User: What surface does this nanobody cover on its target, a ComF family protein from Ezakiella?

Target: MQGNCPICKRGKGLVCDQCFSEFKRNDAQVKLKYVDQTITPFTYDGILKDIMLDFKFGKNYAWGKILGQVLYRALAEEDFDFKSYDLVTFIPSDFIRMAKRGFNQAELMAKSFAECAGLDCRATMRRTKLQKESHKATGKVRENIDHKFKAKESGLKGAKRVIIIDDIITTGRTISEAGKCIKLATNAEVLALALLGDYK

Starting nanobody: DVQLVESGGGLVQPGGSLRLSCAASGDTLSGNYMGWYRQAPGKQRELVATIGARGFTNYADSVKGRFTISRDNAKNTVYLQMNSLRPEDTAVYYCNAIKAIRRSDDVEYWGQGTLVTVSS

A model of the two together, with the target as the first chain:
Amino acid sequence: MQGNCPICKRGKGLVCDQCFSEFKRNDAQVKLKYVDQTITPFTYDGILKDIMLDFKFGKNYAWGKILGQVLYRALAEEDFDFKSYDLVTFIPSDFIRMAKRGFNQAELMAKSFAECAGLDCRATMRRTKLQKESHKATGKVRENIDHKFKAKESGLKGAKRVIIIDDIITTGRTISEAGKCIKLATNAEVLALALLGDYK
Amino acid sequence: DVQLVESGGGLVQPGGSLRLSCAASGDTLSGNYMGWYRQAPGKQRELVATIGARGFTNYADSVKGRFTISRDNAKNTVYLQMNSLRPEDTAVYYCNAIKAIRRSDDVEYWGQGTLVTVSS
């Protein structure tokens, strides 16, 4: 089935080769506490920044599948060993964000990535603290982030090497706490994987 | 801080056109993800159109082919050209800007809105 690239509207496939080749690569090597490896193939810049904002604020569900495929492709082009991993999981959304947006960006991307990679994808943790947001019809709005997690042990059974997916890694605090949660619940090796890195 | 002020709303007959403007002050819009949203009485605020810093656009299905979002960074302004207006387009239209610094620090700004009434 022929489909137009959702970015340029002219190339073929979900993301055409031309648009993919123009994504800004991230060469930063990041070491985070409680994870064994961190991979962020692209920078939070250019068209991917616009797309991520559309995903987050434009409530465009379709980006979940597309960006999961982009993430898979980025790793596949580097000969990543998908088969050495047992499980894909994702950073859970808090209740406030879920009510506001209706979906979890990390979850949608993780499910798509795992389908491409031939890996199981399961929820493995929940947030332990509910955060409140203020929202005004006019003026400035900031979001609060909950960085503490509790394991869902049934989701982790038998897993030895786990990929944790988020949409963006900045300070790495959130995904490090998720890695800690998983390592305390099981003796798994943890890869922190996000589509975008914004290391400042 | 950024202040957003919408203008261009008004009363129009079905089939007519309006051009909404969203002017910013206090900071530039040039790096921001921008959008137009609308809210009819008794309904939830809904997305109408968005435009990224590099000109990437998306539209709600209900307005595709009739509405065009554009930006003029030199004038610090975003526009919504609304053609072939229908009674169901009646709403308060809000301009929105996202200053994308970091995921946890992304800041969202809203205007006060401009009323568009399409009489039938």
């Amino acid at each position: 089935m022929q489909g137009n690239c959702p970015i340029c509207k002219r190339g073929k496939g979900l993301v055409c080769d031309q648009c993919f080749s123009e994504f800004k690569r991230n060469d930063a090597q990041v070491k985070l506490k409680y994870v064994d490896q961190t991979i962020t193939p692209f920078t939070y810049d250019g068209i991917l920044k616009d797309i991520m904002l559309d995903f987050k604020f434009g409530k465009n569900y379709a980006w979940g599948k597309i960006l999961g495929q982009v993430l898979y492709r980025a790793l596949a082009e580097e000969d990543f060993d998908f088969k050495s991993y047992d499980l894909v999981t994702f950073i859970p959304s808090d209740f406030i964000r879920m009510a506001k947006r209706g979906f979890n960006q990390a979850e949608l991307m993780a499910k798509s990535f795992a389908e491409c990679a031939g890996l199981d994808c399961r929820a493995t943790m929940r947030r332990t603290k509910l955060q409140k947001e203020s929202h005004k019809a006019t003026g400035k709005v900031r979001e609060n982030i909950d960085h503490k997690f509790k394991a869902k042990e049934s989701g982790l059974k038998g897993a030895k090497r786990v990929i944790i997916i988020d949409d963006i890694i900045t300070t790495g605090r959130t995904i490090s706490e998720a890695g800690k949660c998983i390592k305390l619940a099981t003796n798994a090796e943890v890869l922190a994987l996000a589509l975008l890195g914004d290391y400042k | 801080d950024v202040q957003l002020v919408e203008s261009g709303g008004g009363l129009v007959q079905p089939g007519g056109s309006l051009r909404l403007s969203c002017a910013a002050s206090g900071d530039t819009l040039s790096g921001n993800y921008m959008g137009w949203y609308r809210q009819a009485p008794g309904k939830q605020r809904e997305l109408v159109a968005t435009i990224g810093a590099r000109g990437f656009t998306n539209y709600a299905d209900s307005v595709k082919g009739r509405f065009t979002i554009s930006r003029d960074n030199a004038k610090n302004t975003v526009y919504l050209q609304m053609n072939s207006l229908r009674p169901e387009d009646t709403a308060v239209y809000y301009c929105n800007a996202i200053k994308a610094i970091r995921r946890s620090d992304d800041v969202e700004y809203w205007g006060q809105g401009t009323l568009v009434t399409v009489s039938s």

Reply: Mainly a helical stretch, where the target's acidic D50 and D54 lie beside hydrophobic I47, L53 and F57, plus nearby loops. Numbering is sequential along each chain, including the nanobody. All structures and outcomes here are computed, and none comes from an experiment.

User: What does N58Q + I98L do, in CDR2 and CDR3?

Reply: It is predicted to impair binding severely. In the starting design, N58 hydrogen-bonds to target D54 and I98 rests against target F57. The variant has no reliable pose, and neither replacement can be blamed alone.

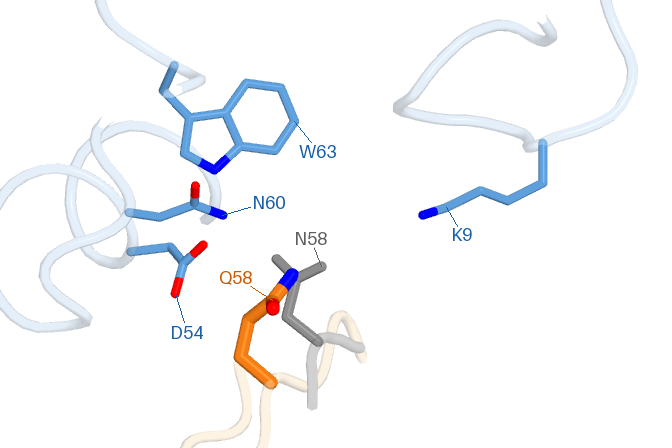
N58Q near target D54 and N60, with the old side chain gray, the new one orange and target residues blue. The close-ups each come from a single predicted structure, whose polar contacts are dashed; the description keeps to bonds found in a majority of the models.

User: And V107A, in CDR3?

Reply: The modelled interaction gets weaker. Valine lies against target K140, whereas alanine, probably too short, makes no lasting contact. Binder D106 gains a contact with target F57, but the starting design remains the template, the best so far.

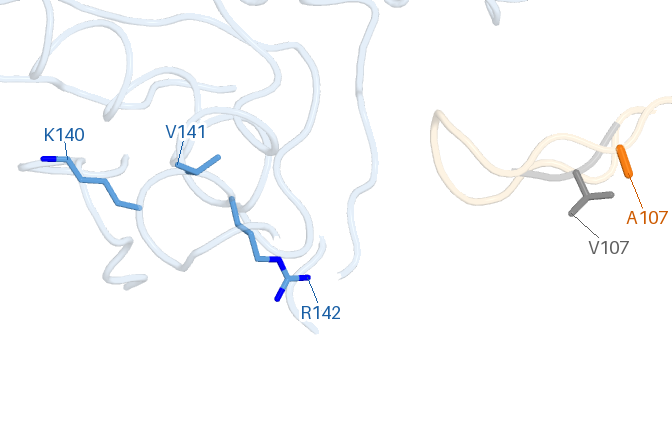
V107A beside target K140, V141 and R142.

User: What about D105E, in the same loop?

Reply: This is expected to reduce affinity, so it is dropped. D105 has no stable target contact, and the variant's placement is uncertain, leaving the result unexplained.

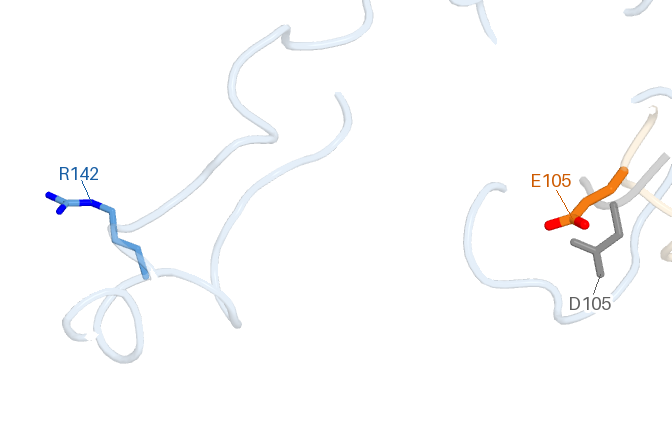
D105E near target R142.

User: How does Y33F + D106V fare, in CDR1 and CDR3?

Reply: It is predicted to improve binding and becomes the template. Y33 touches target L53 and D54, hydrogen-bonding to the latter; phenylalanine gives up that bond but also reaches F57 and G58. Binder position 106 trades a salt bridge with target K56 for packing against F57. The pose shifts, costing hydrogen bonds from binder Y37, T50 and A53. Nonpolar cover around target F57 plausibly compensates, though the replacements' shares are unknown.

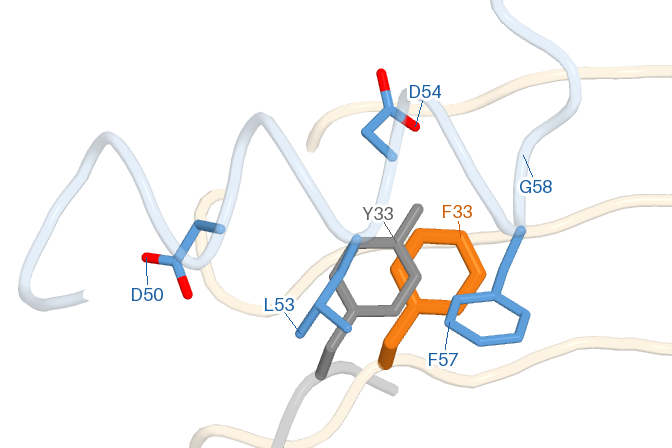
Y33F with target L53, D54, F57 and G58.

User: What comes of R54A + A100P, in CDR2 and CDR3?

Reply: The pair is expected to enhance affinity, and both are carried forward. Binder R54 lies against target I47 and D50; alanine touches G46 and bonds to D50 through its backbone. Binder A53 and G55 gain backbone bonds to D50 too, suggesting that the loop settles around the carboxylate. A100 only grazes the target, while proline packs against K49 and may stiffen CDR3. Binder F33 loses touch with target F57 and G58.

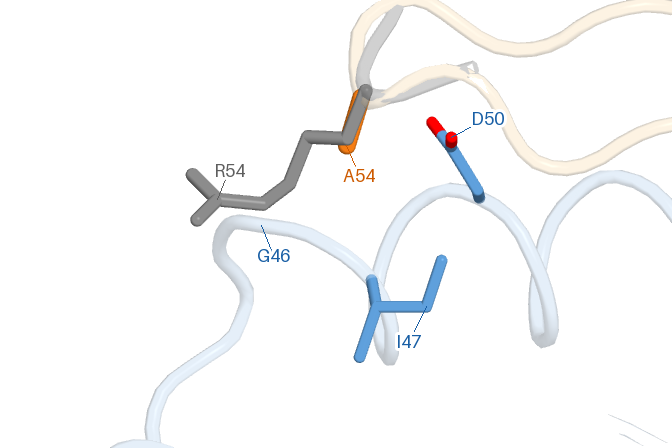
R54A near target G46, I47 and D50, with the old binder laid onto the new pose.

User: And N58Y + R103L?

Reply: The modelled interaction becomes far weaker, with no dependable pose. In the template, N58 hydrogen-bonds to target D54, and CDR3's R103 lies against target T170 and T171. A bulky ring or leucine may suit these polar partners poorly, but their effects cannot be separated.

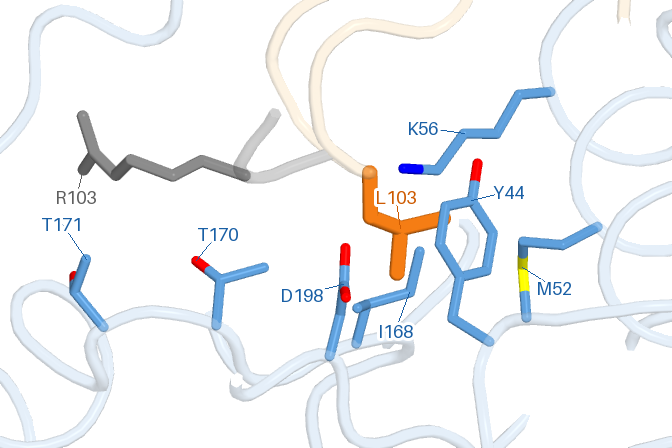
R103L overlaid on the earlier pose, near target T170, T171 and D198.

User: What does G52S do, in CDR2?

Reply: It is predicted to improve binding, giving a new template. Glycine hardly reaches target D50, whereas serine hydrogen-bonds to it, probably because a small hydroxyl fits beside the carboxylate. Binder F33 also regains target F57 and G58, although binder T50 loses its bond to D54. Here the credit belongs to a single replacement.

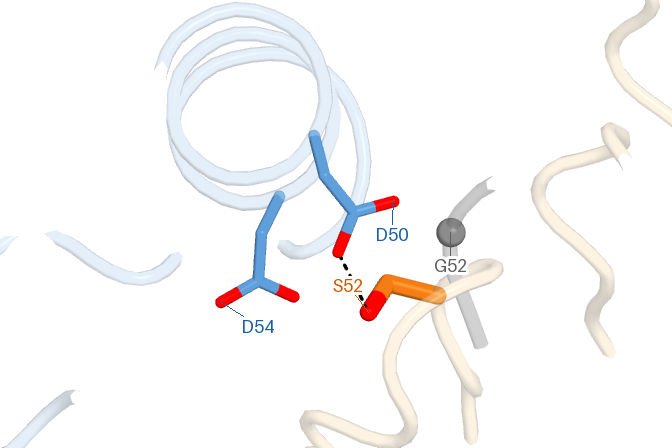
G52S beside target D50 and D54.

User: How about F33A + A53Q?

Reply: A large drop in affinity is expected. F33 spans target L53, D54, F57 and G58, while alanine holds none of them. Binder Q53 keeps the backbone bond that A53 makes to target D50, and binder N58 loses its bond to D54. The missing ring is the likelier cause, though it is not isolated.

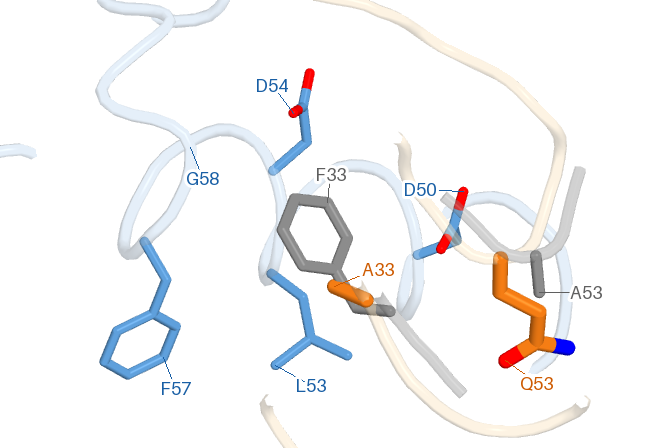
F33A + A53Q with target D50, L53, D54, F57 and G58.

User: And F33G + N58T?

Reply: Binding is predicted to be greatly impaired, and the variant cannot be placed with confidence. Glycine removes the ring from the target helix. Threonine, being shorter, may also miss the hydrogen bonds that N58 makes to target D54 and N60.

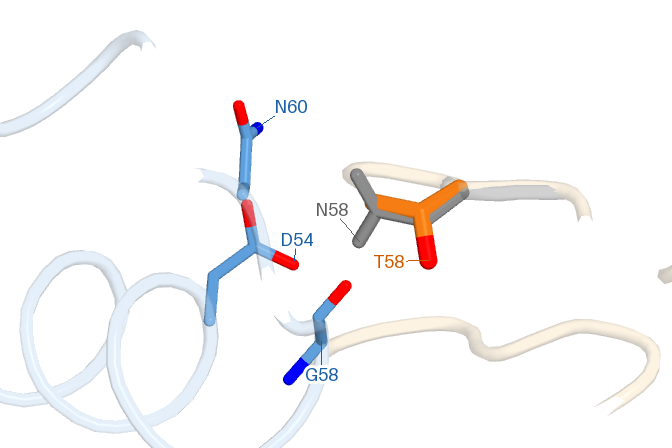
N58T overlaid on the earlier pose, near target D54, G58 and N60.

User: What does D105E do on the current template?

Reply: The modelled interaction is essentially unchanged, and the template stays. Aspartate has no persistent partner, while glutamate comes near the like-charged target E143, with no evident penalty. The contrast with its earlier trial suggests that the effect depends on the surrounding design.

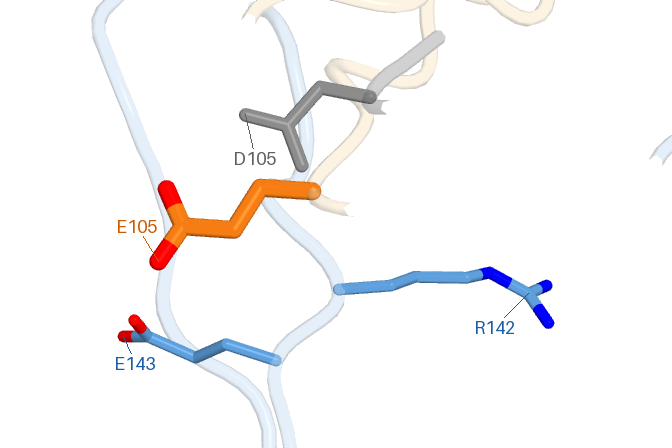
D105E near target R142 and E143.

User: What about G31N + S104G, in CDR1 and CDR3?

Reply: Expected affinity stays about level, so neither is kept. Binder position 31 makes no regular contact either way. S104 touches target Y44 and I168 and bonds to D198 through its backbone, whereas glycine only brushes them. Those contacts appear dispensable.

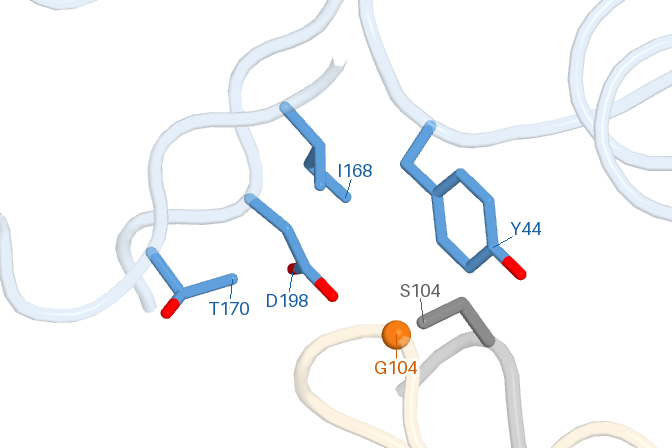
S104G with target Y44, I168, T170 and D198.

User: And P100A + R103K?

Reply: Little change in binding is predicted, and the template stands. Alanine loosens proline's packing against target K49 and L53. Lysine keeps arginine's positive charge and backbone bond to target D198, loses another bond there, and touches T170. Proline therefore seems inessential, despite arriving in a favorable pair.

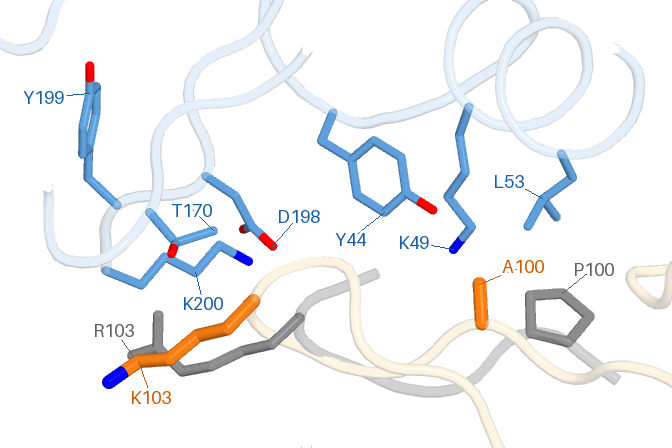
P100A + R103K with target K49, L53, T170 and D198.

User: How does F33G + S52D turn out?

Reply: The modelled interaction weakens sharply, leaving no trustworthy pose. The ring on the target helix is gone, and serine's bond to target D50 gives way to an acid that would probably repel it. Either replacement could be responsible.

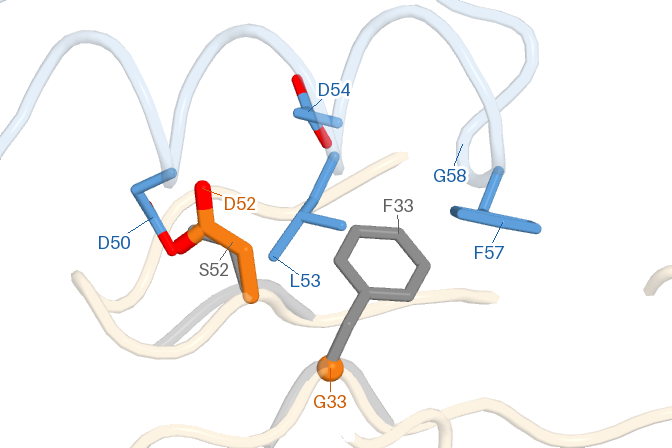
F33G + S52D overlaid on the earlier pose, with target D50, L53, D54 and F57.

User: And T50N + S52R, both in CDR2?

Reply: This is expected to reduce affinity greatly, with no convincing pose. In the template, binder T50 sits against target G58 and S52 bonds to target D50. Arginine offers a complementary charge but may be too large for the space; the asparagine's effect is unresolved.

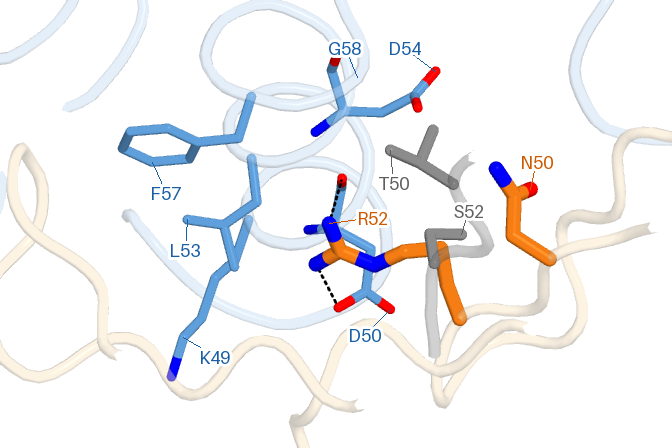
T50N + S52R with target D50, D54, F57 and G58.

User: What about F33I + A54R?

Reply: It is predicted to impair binding and is not kept. Isoleucine retains target L53 and F57 but loses D54 and G58. Arginine forms a salt bridge with target D50 and touches I47, yet the bonds to D50 from binder S52, A53 and the backbone at 54 disappear. The bridge apparently cannot offset the combined losses.

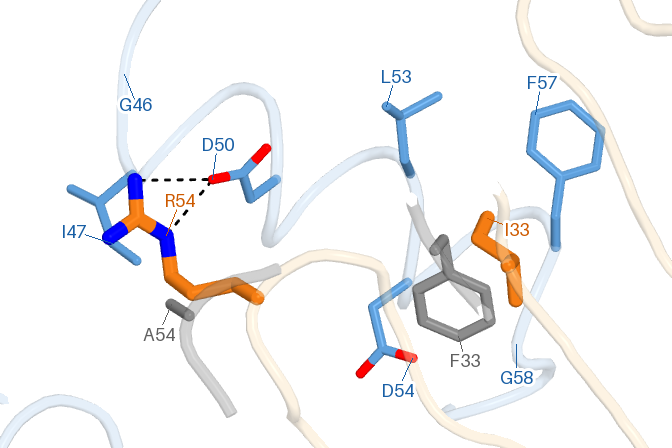
F33I + A54R with target I47, D50, L53 and F57.

User: Which design is best overall, and what does this target want?

Reply: The best carries Y33F + G52S + R54A + A100P + D106V. Its interface is confidently modelled, and it is predicted to bind far better than the start.

Final nanobody: DVQLVESGGGLVQPGGSLRLSCAASGDTLSGNFMGWYRQAPGKQRELVATISAAGFTNYADSVKGRFTISRDNAKNTVYLQMNSLRPEDTAVYYCNAIKPIRRSDVVEYWGQGTLVTVSS

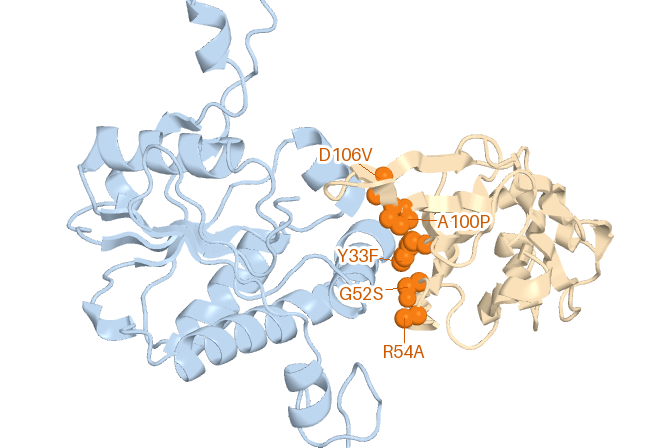
The final complex, with the target pale blue, the binder pale orange and side chains differing from the start as orange spheres.

The predictions favor phenylalanine at binder position 33, across the target helix, with nonpolar I98 and V106 against target F57. Around target D50 they favor a small hydroxyl at binder 52 and backbone bonds from alanines at 53 and 54. Binder N58 bonds to target D54 and N60, while F56, never varied, covers target I7, I47, I51 and W63. Binder positions 31, 100 and 104 look tolerant, as does lysine at 103.

They argue against shrinking residue 33, placing a charge at 52 or replacing N58, though that evidence comes from paired replacements, and against alanine at 107, tried only on the starting design.